The target was a bacterial protein containing a polymerase beta nucleotidyltransferase domain. Its binding site spanned helices, strands and loops, and mixed acidic side chains with aromatic and aliphatic ones.

Target sequence: MQIIADTLRPYAKKITTIGLFGSRATGTYRENSDIDLVLYGTLDENDVDHLHTLFEESSLPVKVDVMAYHLIDYPPLKAHVTAVMRPLFSKGNDFDPL

Starting design, a helical minibinder of 71 residues: PNLGTMAGLRRAIEELMRRRDEVAVGRSSEMRLRAWKLLFRMEVAYKRRDIRAAASLARETQAELRRVAAQ

Every structure and binding effect described here was computed, not measured. Each variant was made by mutating the current lead, meaning the best binder up to that point.

The first variant had leucine in place of Trp36, a residue of the binder's second helix that lay against target Tyr74, Pro76 and Leu77. The substitution was predicted to reduce affinity sharply and was dropped. No reliable bound arrangement emerged, perhaps because leucine could not cover the surface spanned by the broad indole ring.

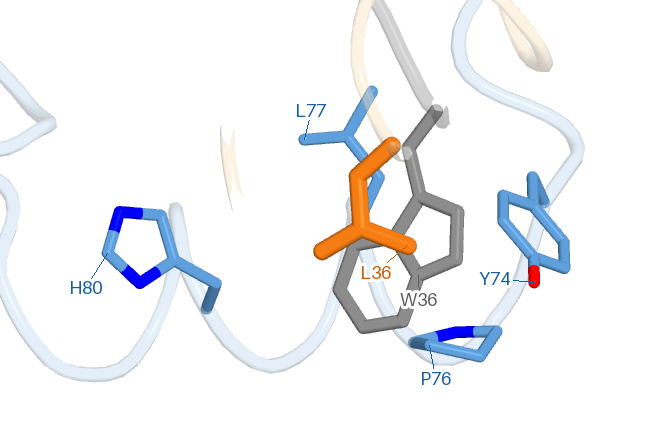
Leucine (orange) in place of Trp36 (gray), with target Tyr74, Pro76, Leu77 and His80 (blue). Here and below, any dashes link polar atoms that lie close in one sampled model; the discussion ignores those that don't recur across predictions.

Next came alanine in place of Val44, which touched target Glu45 from the second helix. Adding this mutation was expected to make binding much weaker, and valine stayed. Alanine kept no lasting contact, and binder Arg48 lost its packing against target Glu45 and its hydrogen bond to Asn46. The branched valine probably helped seat this end of the helix.

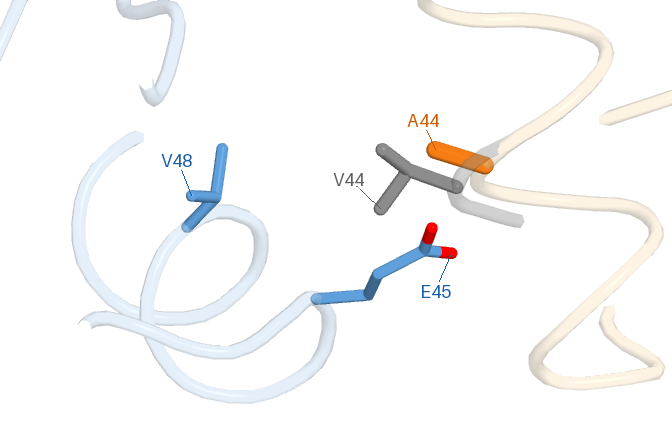
Alanine in place of Val44, with target Glu45 and Val48.

Arginine in place of Glu15 changed a first-helix position that had no persistent contact with the target. Relative to the starting design, the variant was predicted to bind better, and it became the current lead. Arginine also stayed clear of the target, so contacts did not explain the gain. A more positive binder may have suited the acidic site.

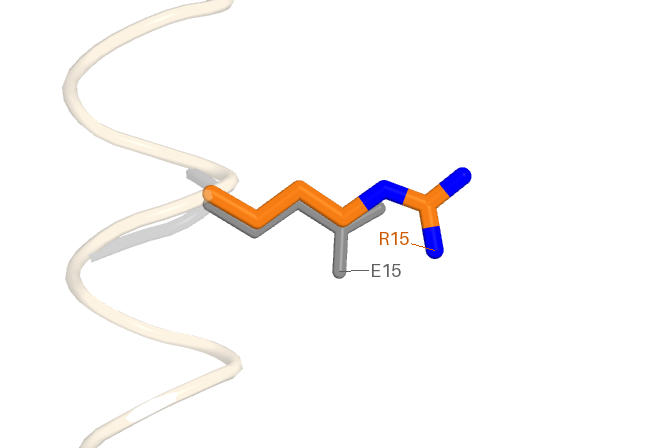
Arginine in place of Glu15, with no target residue near enough to show.

Histidine in place of Arg20 was paired with arginine in place of Lys37. Arg20, in the first helix, had rested on target Tyr74, while Lys37, in the second, had packed against target Phe21 and Asp36 and formed salt bridges with Asp36 and Asp65. With both mutations made, binding was expected to be poorer, and neither was kept. His20 lost the tyrosine contact, whereas Arg37 retained both salt bridges and added target Asp34 but left Phe21. Either lost aromatic contact could have been responsible.

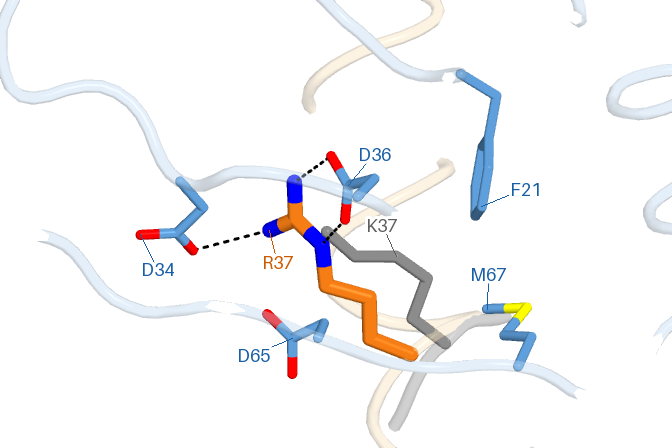
Arginine in place of Lys37, with target Phe21, Asp34, Asp36, Asp65 and Met67.

Another variant combined proline in place of Ser29, which touched target His80 from the second helix, with lysine in place of Ala53, a third-helix residue without a regular target partner. Introducing them gave tighter predicted binding, and both joined the current lead. Pro29 still touched His80, and Lys53 formed a salt bridge with target Asp49. The new charge pair may have helped, as may a rigid proline early in its helix, but their effects were not separated.

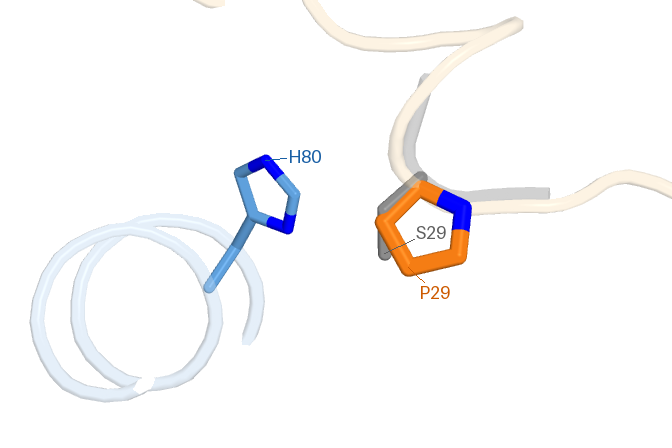
Proline in place of Ser29, with target His80.

Isoleucine in place of Arg20 came with arginine in place of Lys47. Arg20 had leaned on target Tyr74, and Lys47, in the second helix, had packed and formed a salt bridge with target Glu45. When these were introduced, the modelled complex was weaker, so the current lead stood. Arg47 bridged both target Glu45 and Asp73, but Ile20 only grazed Tyr74, and binder Pro29 and Leu33 came away from target His80. Extra salt bridges apparently did not make up for lost packing.

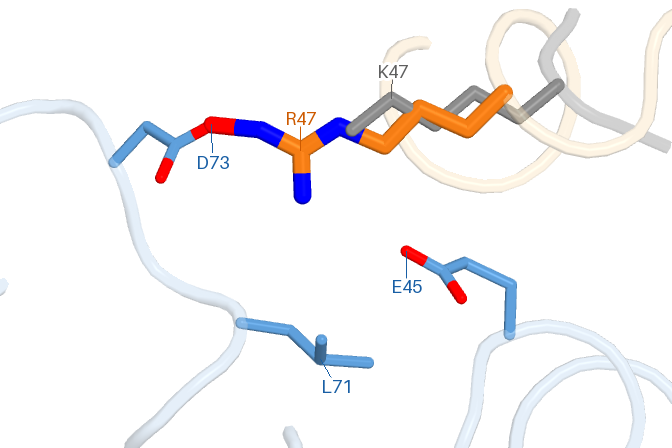
Arginine in place of Lys47, with target Glu45, Leu71 and Asp73.

Glutamine in place of Glu43 was tested with alanine in place of Lys47. Glu43, in the second helix, had sat near the like charge of target Asp73, and Lys47 had paired with target Glu45. The substitutions were predicted to be roughly neutral for affinity and were not adopted. Gln43 hydrogen-bonded to Asp73, Ala47 touched Glu45 without a salt bridge, and binder Arg41 gained one with target Asp65. Gains and losses may have cancelled, or all been small.

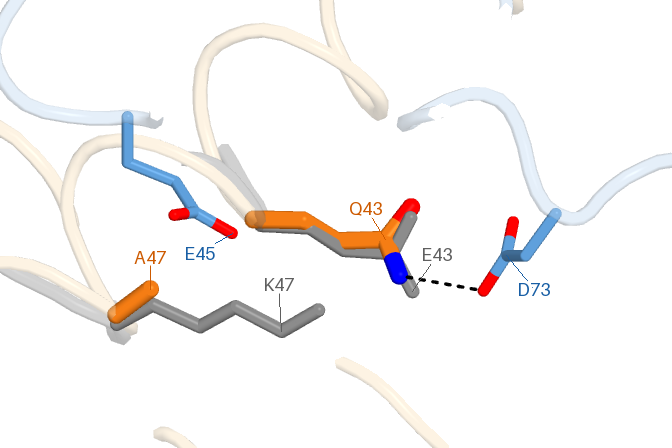
Alanine in place of Lys47 and glutamine in place of Glu43, with target Glu45 and Asp73.

Tryptophan in place of Phe40 and glutamine in place of Arg41 altered the middle of the second helix. Phe40 had nestled against target Met67, Leu71 and Ile72, and Arg41 against target His52. Relative to the current lead, the pair was predicted to bind far worse and was discarded. The binder could not be placed on the target with confidence. Tryptophan may have been too bulky for that hydrophobic patch, though losing the arginine could also have mattered.

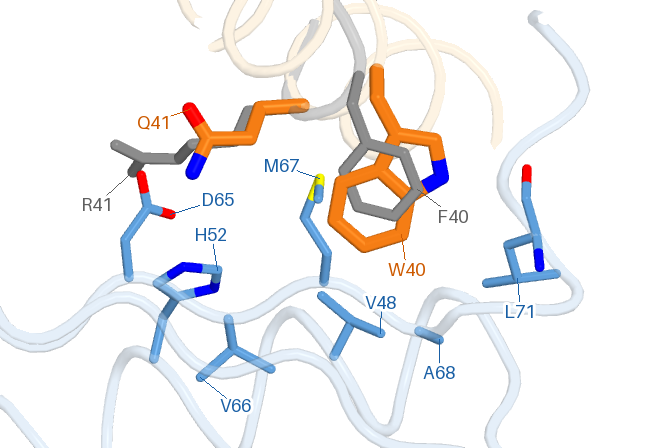
Tryptophan in place of Phe40 and glutamine in place of Arg41, overlaid on the earlier pose, with target Val48, His52, Asp65, Val66, Met67, Ala68 and Leu71.

Lysine in place of Met17, a first-helix residue with no stable target contact, accompanied alanine in place of Lys47, the salt-bridge partner of target Glu45. With these mutations made, binding was expected to be better, and both were carried forward. Lys17 formed a salt bridge with target Asp73, and Ala47 remained against Glu45. The lysine plausibly offset repulsion between Asp73 and binder Glu43, although neither mutation was tested alone.

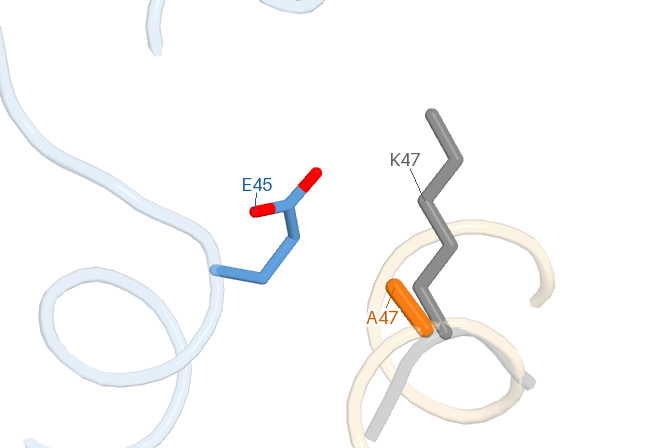
Alanine in place of Lys47, with target Glu45.

Alanine in place of Leu33 was combined with tryptophan in place of Glu43. From the second helix, Leu33 had contacted target Phe21 and His80, and Glu43 had lain near target Asp73. Introducing both gave much looser predicted binding, and they were set aside. There was no dependable model of the complex. Lost nonpolar contact at position 33, crowding at position 43, or both might have been the cause.

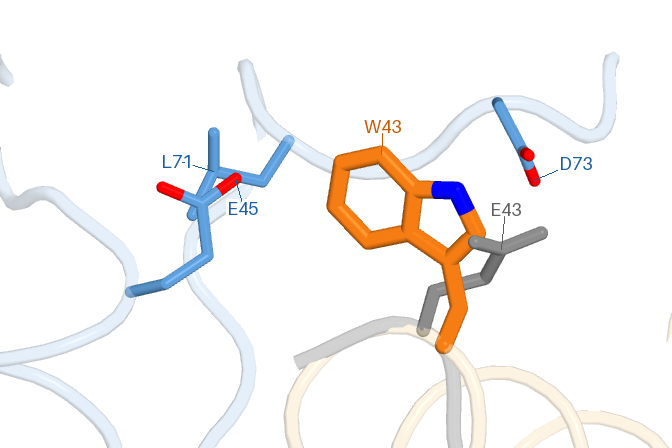
Tryptophan in place of Glu43, overlaid on the earlier pose, with target Glu45, Leu71 and Asp73.

Proline in place of Glu43 changed only that neighbour of target Asp73. When it was introduced, the computed complex was far weaker, and glutamate stayed. Pro43 had no lasting target contact, and binder Pro29 and Trp36 lost target His80, while binder Leu33, Lys37 and Phe40 picked up new partners. A proline in mid-helix probably distorted the main binding helix, outweighing any relief from charge repulsion.

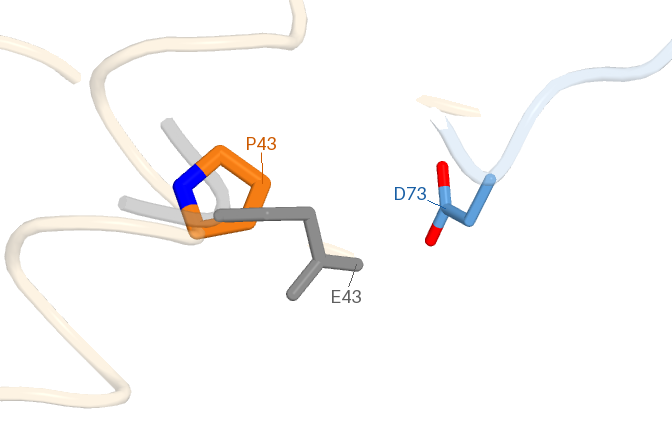
Proline in place of Glu43, with target Asp73.

Arginine in place of Lys53 exchanged the third-helix partner of target Asp49. The substitution had about the same predicted affinity, so lysine was retained. Arginine made the same salt bridge, suggesting that either positive side chain could serve.

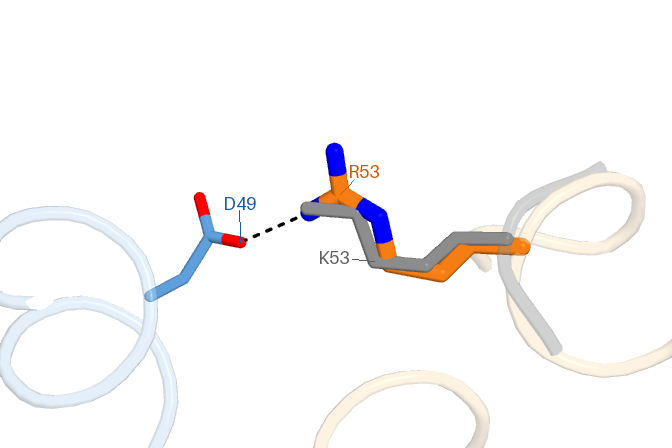
Arginine in place of Lys53, with target Asp49.

Methionine in place of Arg20 revisited the side chain resting on target Tyr74. Adding it was expected to make little difference to binding, and the current lead was unchanged. Met20 still lay against the tyrosine, which gained packing from binder Lys17 and Leu39 but lost a hydrogen bond from binder Arg32. A long, flexible chain seemed to matter more here than charge.

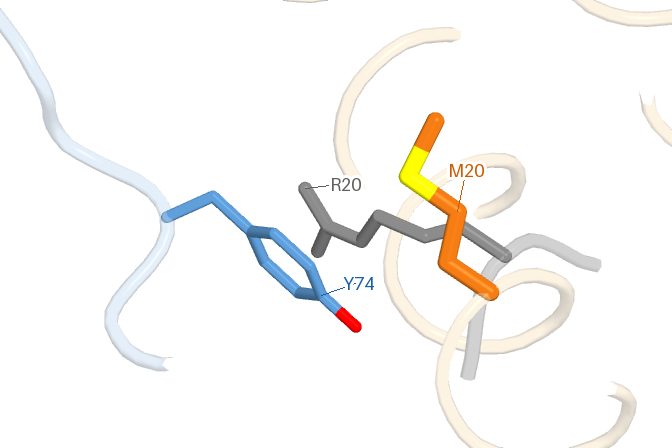
Methionine in place of Arg20, with target Tyr74.

Glutamine in place of Arg48 followed. This second-helix arginine had packed against target Glu45 and Asp49, hydrogen-bonded to Asn46 and formed a salt bridge with Asp49. Relative to the current lead, the variant was predicted to bind worse and was not kept. Glutamine held on to Glu45 and hydrogen-bonded to Asn46, including its backbone, but lost Asp49. Neutral hydrogen bonds appeared unable to replace the charge pair.

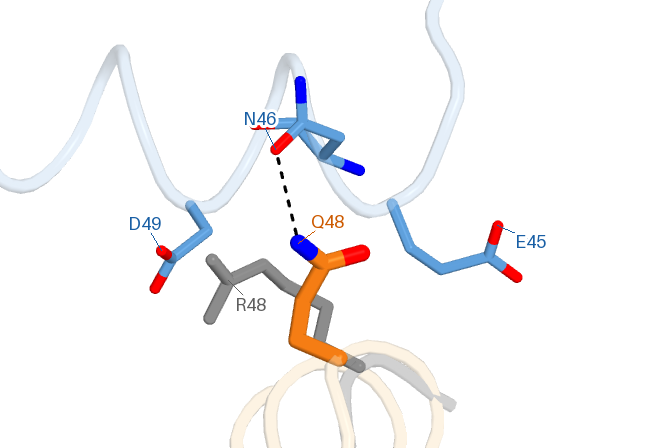
Glutamine in place of Arg48, with target Glu45, Asn46 and Asp49.

Arginine in place of Phe40 changed the residue facing target Met67, Leu71 and Ile72. With this mutation made, binding was expected to be much poorer, and phenylalanine stayed. No convincing bound structure was found, probably because a charged group was costly to bury against those nonpolar side chains.

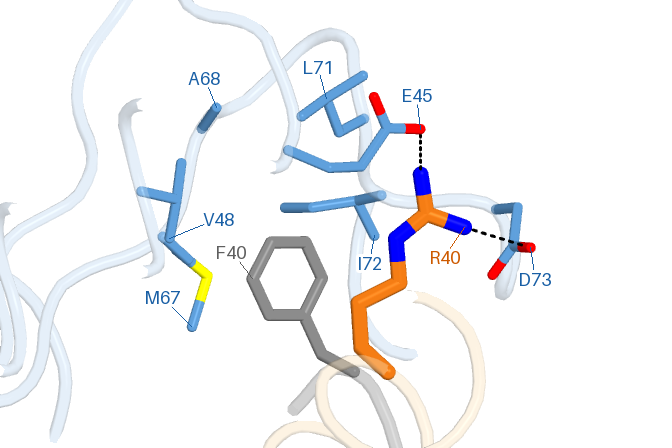
Arginine in place of Phe40, with target Glu45, Val48, Met67, Ala68, Leu71, Ile72 and Asp73.

Leucine in place of Lys37 was tried with leucine in place of Glu43. Lys37 had engaged target Phe21, Asp36 and Asp65, and Glu43 had been close to target Asp73. Introducing the two gave far looser predicted binding, and both were dropped. The binder's position on the target was uncertain. Loss of the lysine's salt bridges was a plausible cause, but a contribution from Leu43 could not be excluded.

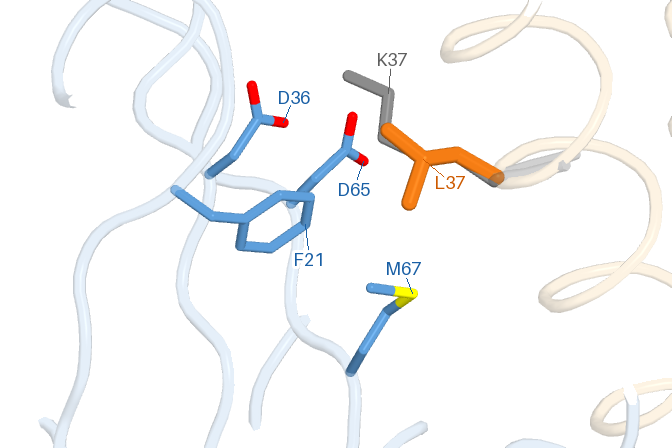
Leucine in place of Lys37, overlaid on the earlier pose, with target Phe21, Asp36, Asp65 and Met67.

Methionine in place of Asp21 came with isoleucine in place of Trp36. Asp21 had hydrogen-bonded to target Tyr74 from the first helix, and Trp36 had covered target Tyr74, Pro76, Leu77 and His80. When both were introduced, the modelled complex was much weaker, and the current lead stood. Met21 found no stable partner, and Ile36 kept the tryptophan's contacts except His80. The binder also shifted, breaking the salt bridge from its Lys17 to target Asp73. This fitted a need for a large ring at position 36, though the lost hydrogen bond may have contributed.

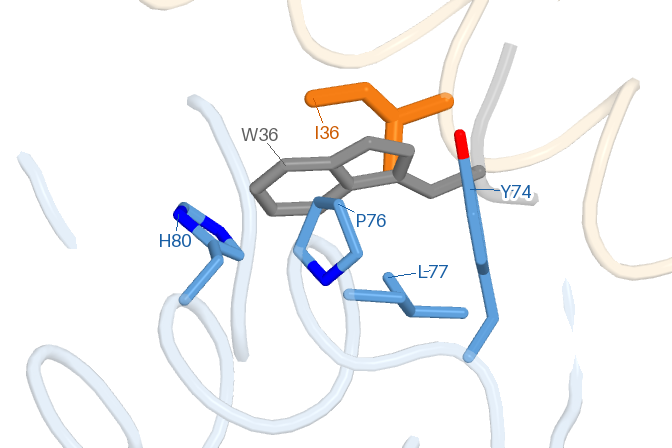
Isoleucine in place of Trp36, with target Tyr74, Pro76, Leu77 and His80.

Arginine in place of Ala47 lengthened a side chain that touched target Glu45. The substitution was predicted to be about neutral for affinity, and alanine was kept. Arginine lay against Glu45 without forming a salt bridge, suggesting that extra length and charge added little here.

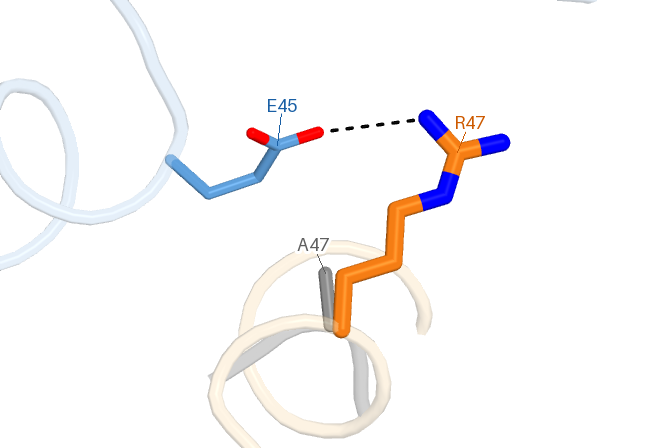
Arginine in place of Ala47, with target Glu45.

The best design overall carried arginine in place of Glu15, lysine in place of Met17, proline in place of Ser29, alanine in place of Lys47 and lysine in place of Ala53. It was predicted to bind far better than the starting design, with a confidently modelled interface.

Final sequence: PNLGTMAGLRRAIERLKRRRDEVAVGRSPEMRLRAWKLLFRMEVAYARRDIRKAASLARETQAELRRVAAQ

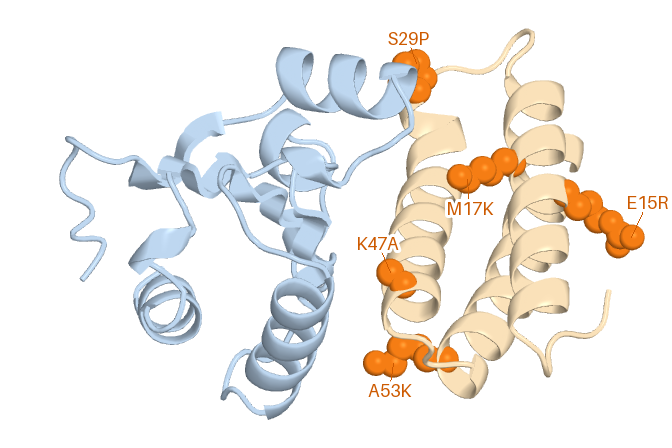
The final complex, with the target pale blue, the binder pale orange and side chains that differ from the start as orange spheres.

The predictions favored an interface carried by the binder's second helix. Its core was a broad aromatic ring at position 36 against target Tyr74, Pro76, Leu77 and His80, phenylalanine at 40 against target Met67, Leu71 and Ile72, valine at 44 against target Glu45 and Val48, and arginine at 48 paired with target Asp49. Leucine at 33 and lysine at 37, both touching target Phe21, also appeared important, although they were changed only alongside other mutations.

Around that core, the predictions favored positive side chains at binder positions 17 and 53, facing target Asp73 and Asp49, though each arrived with a second mutation, and arginine at 15 away from the interface. Position 20 accepted a long arginine or methionine on target Tyr74, and position 47 was tolerant. The changes they argued against were smaller side chains at 36 or 44, a charged one at 40, proline at 43, and loss of the positive charge at 48 and possibly at 37.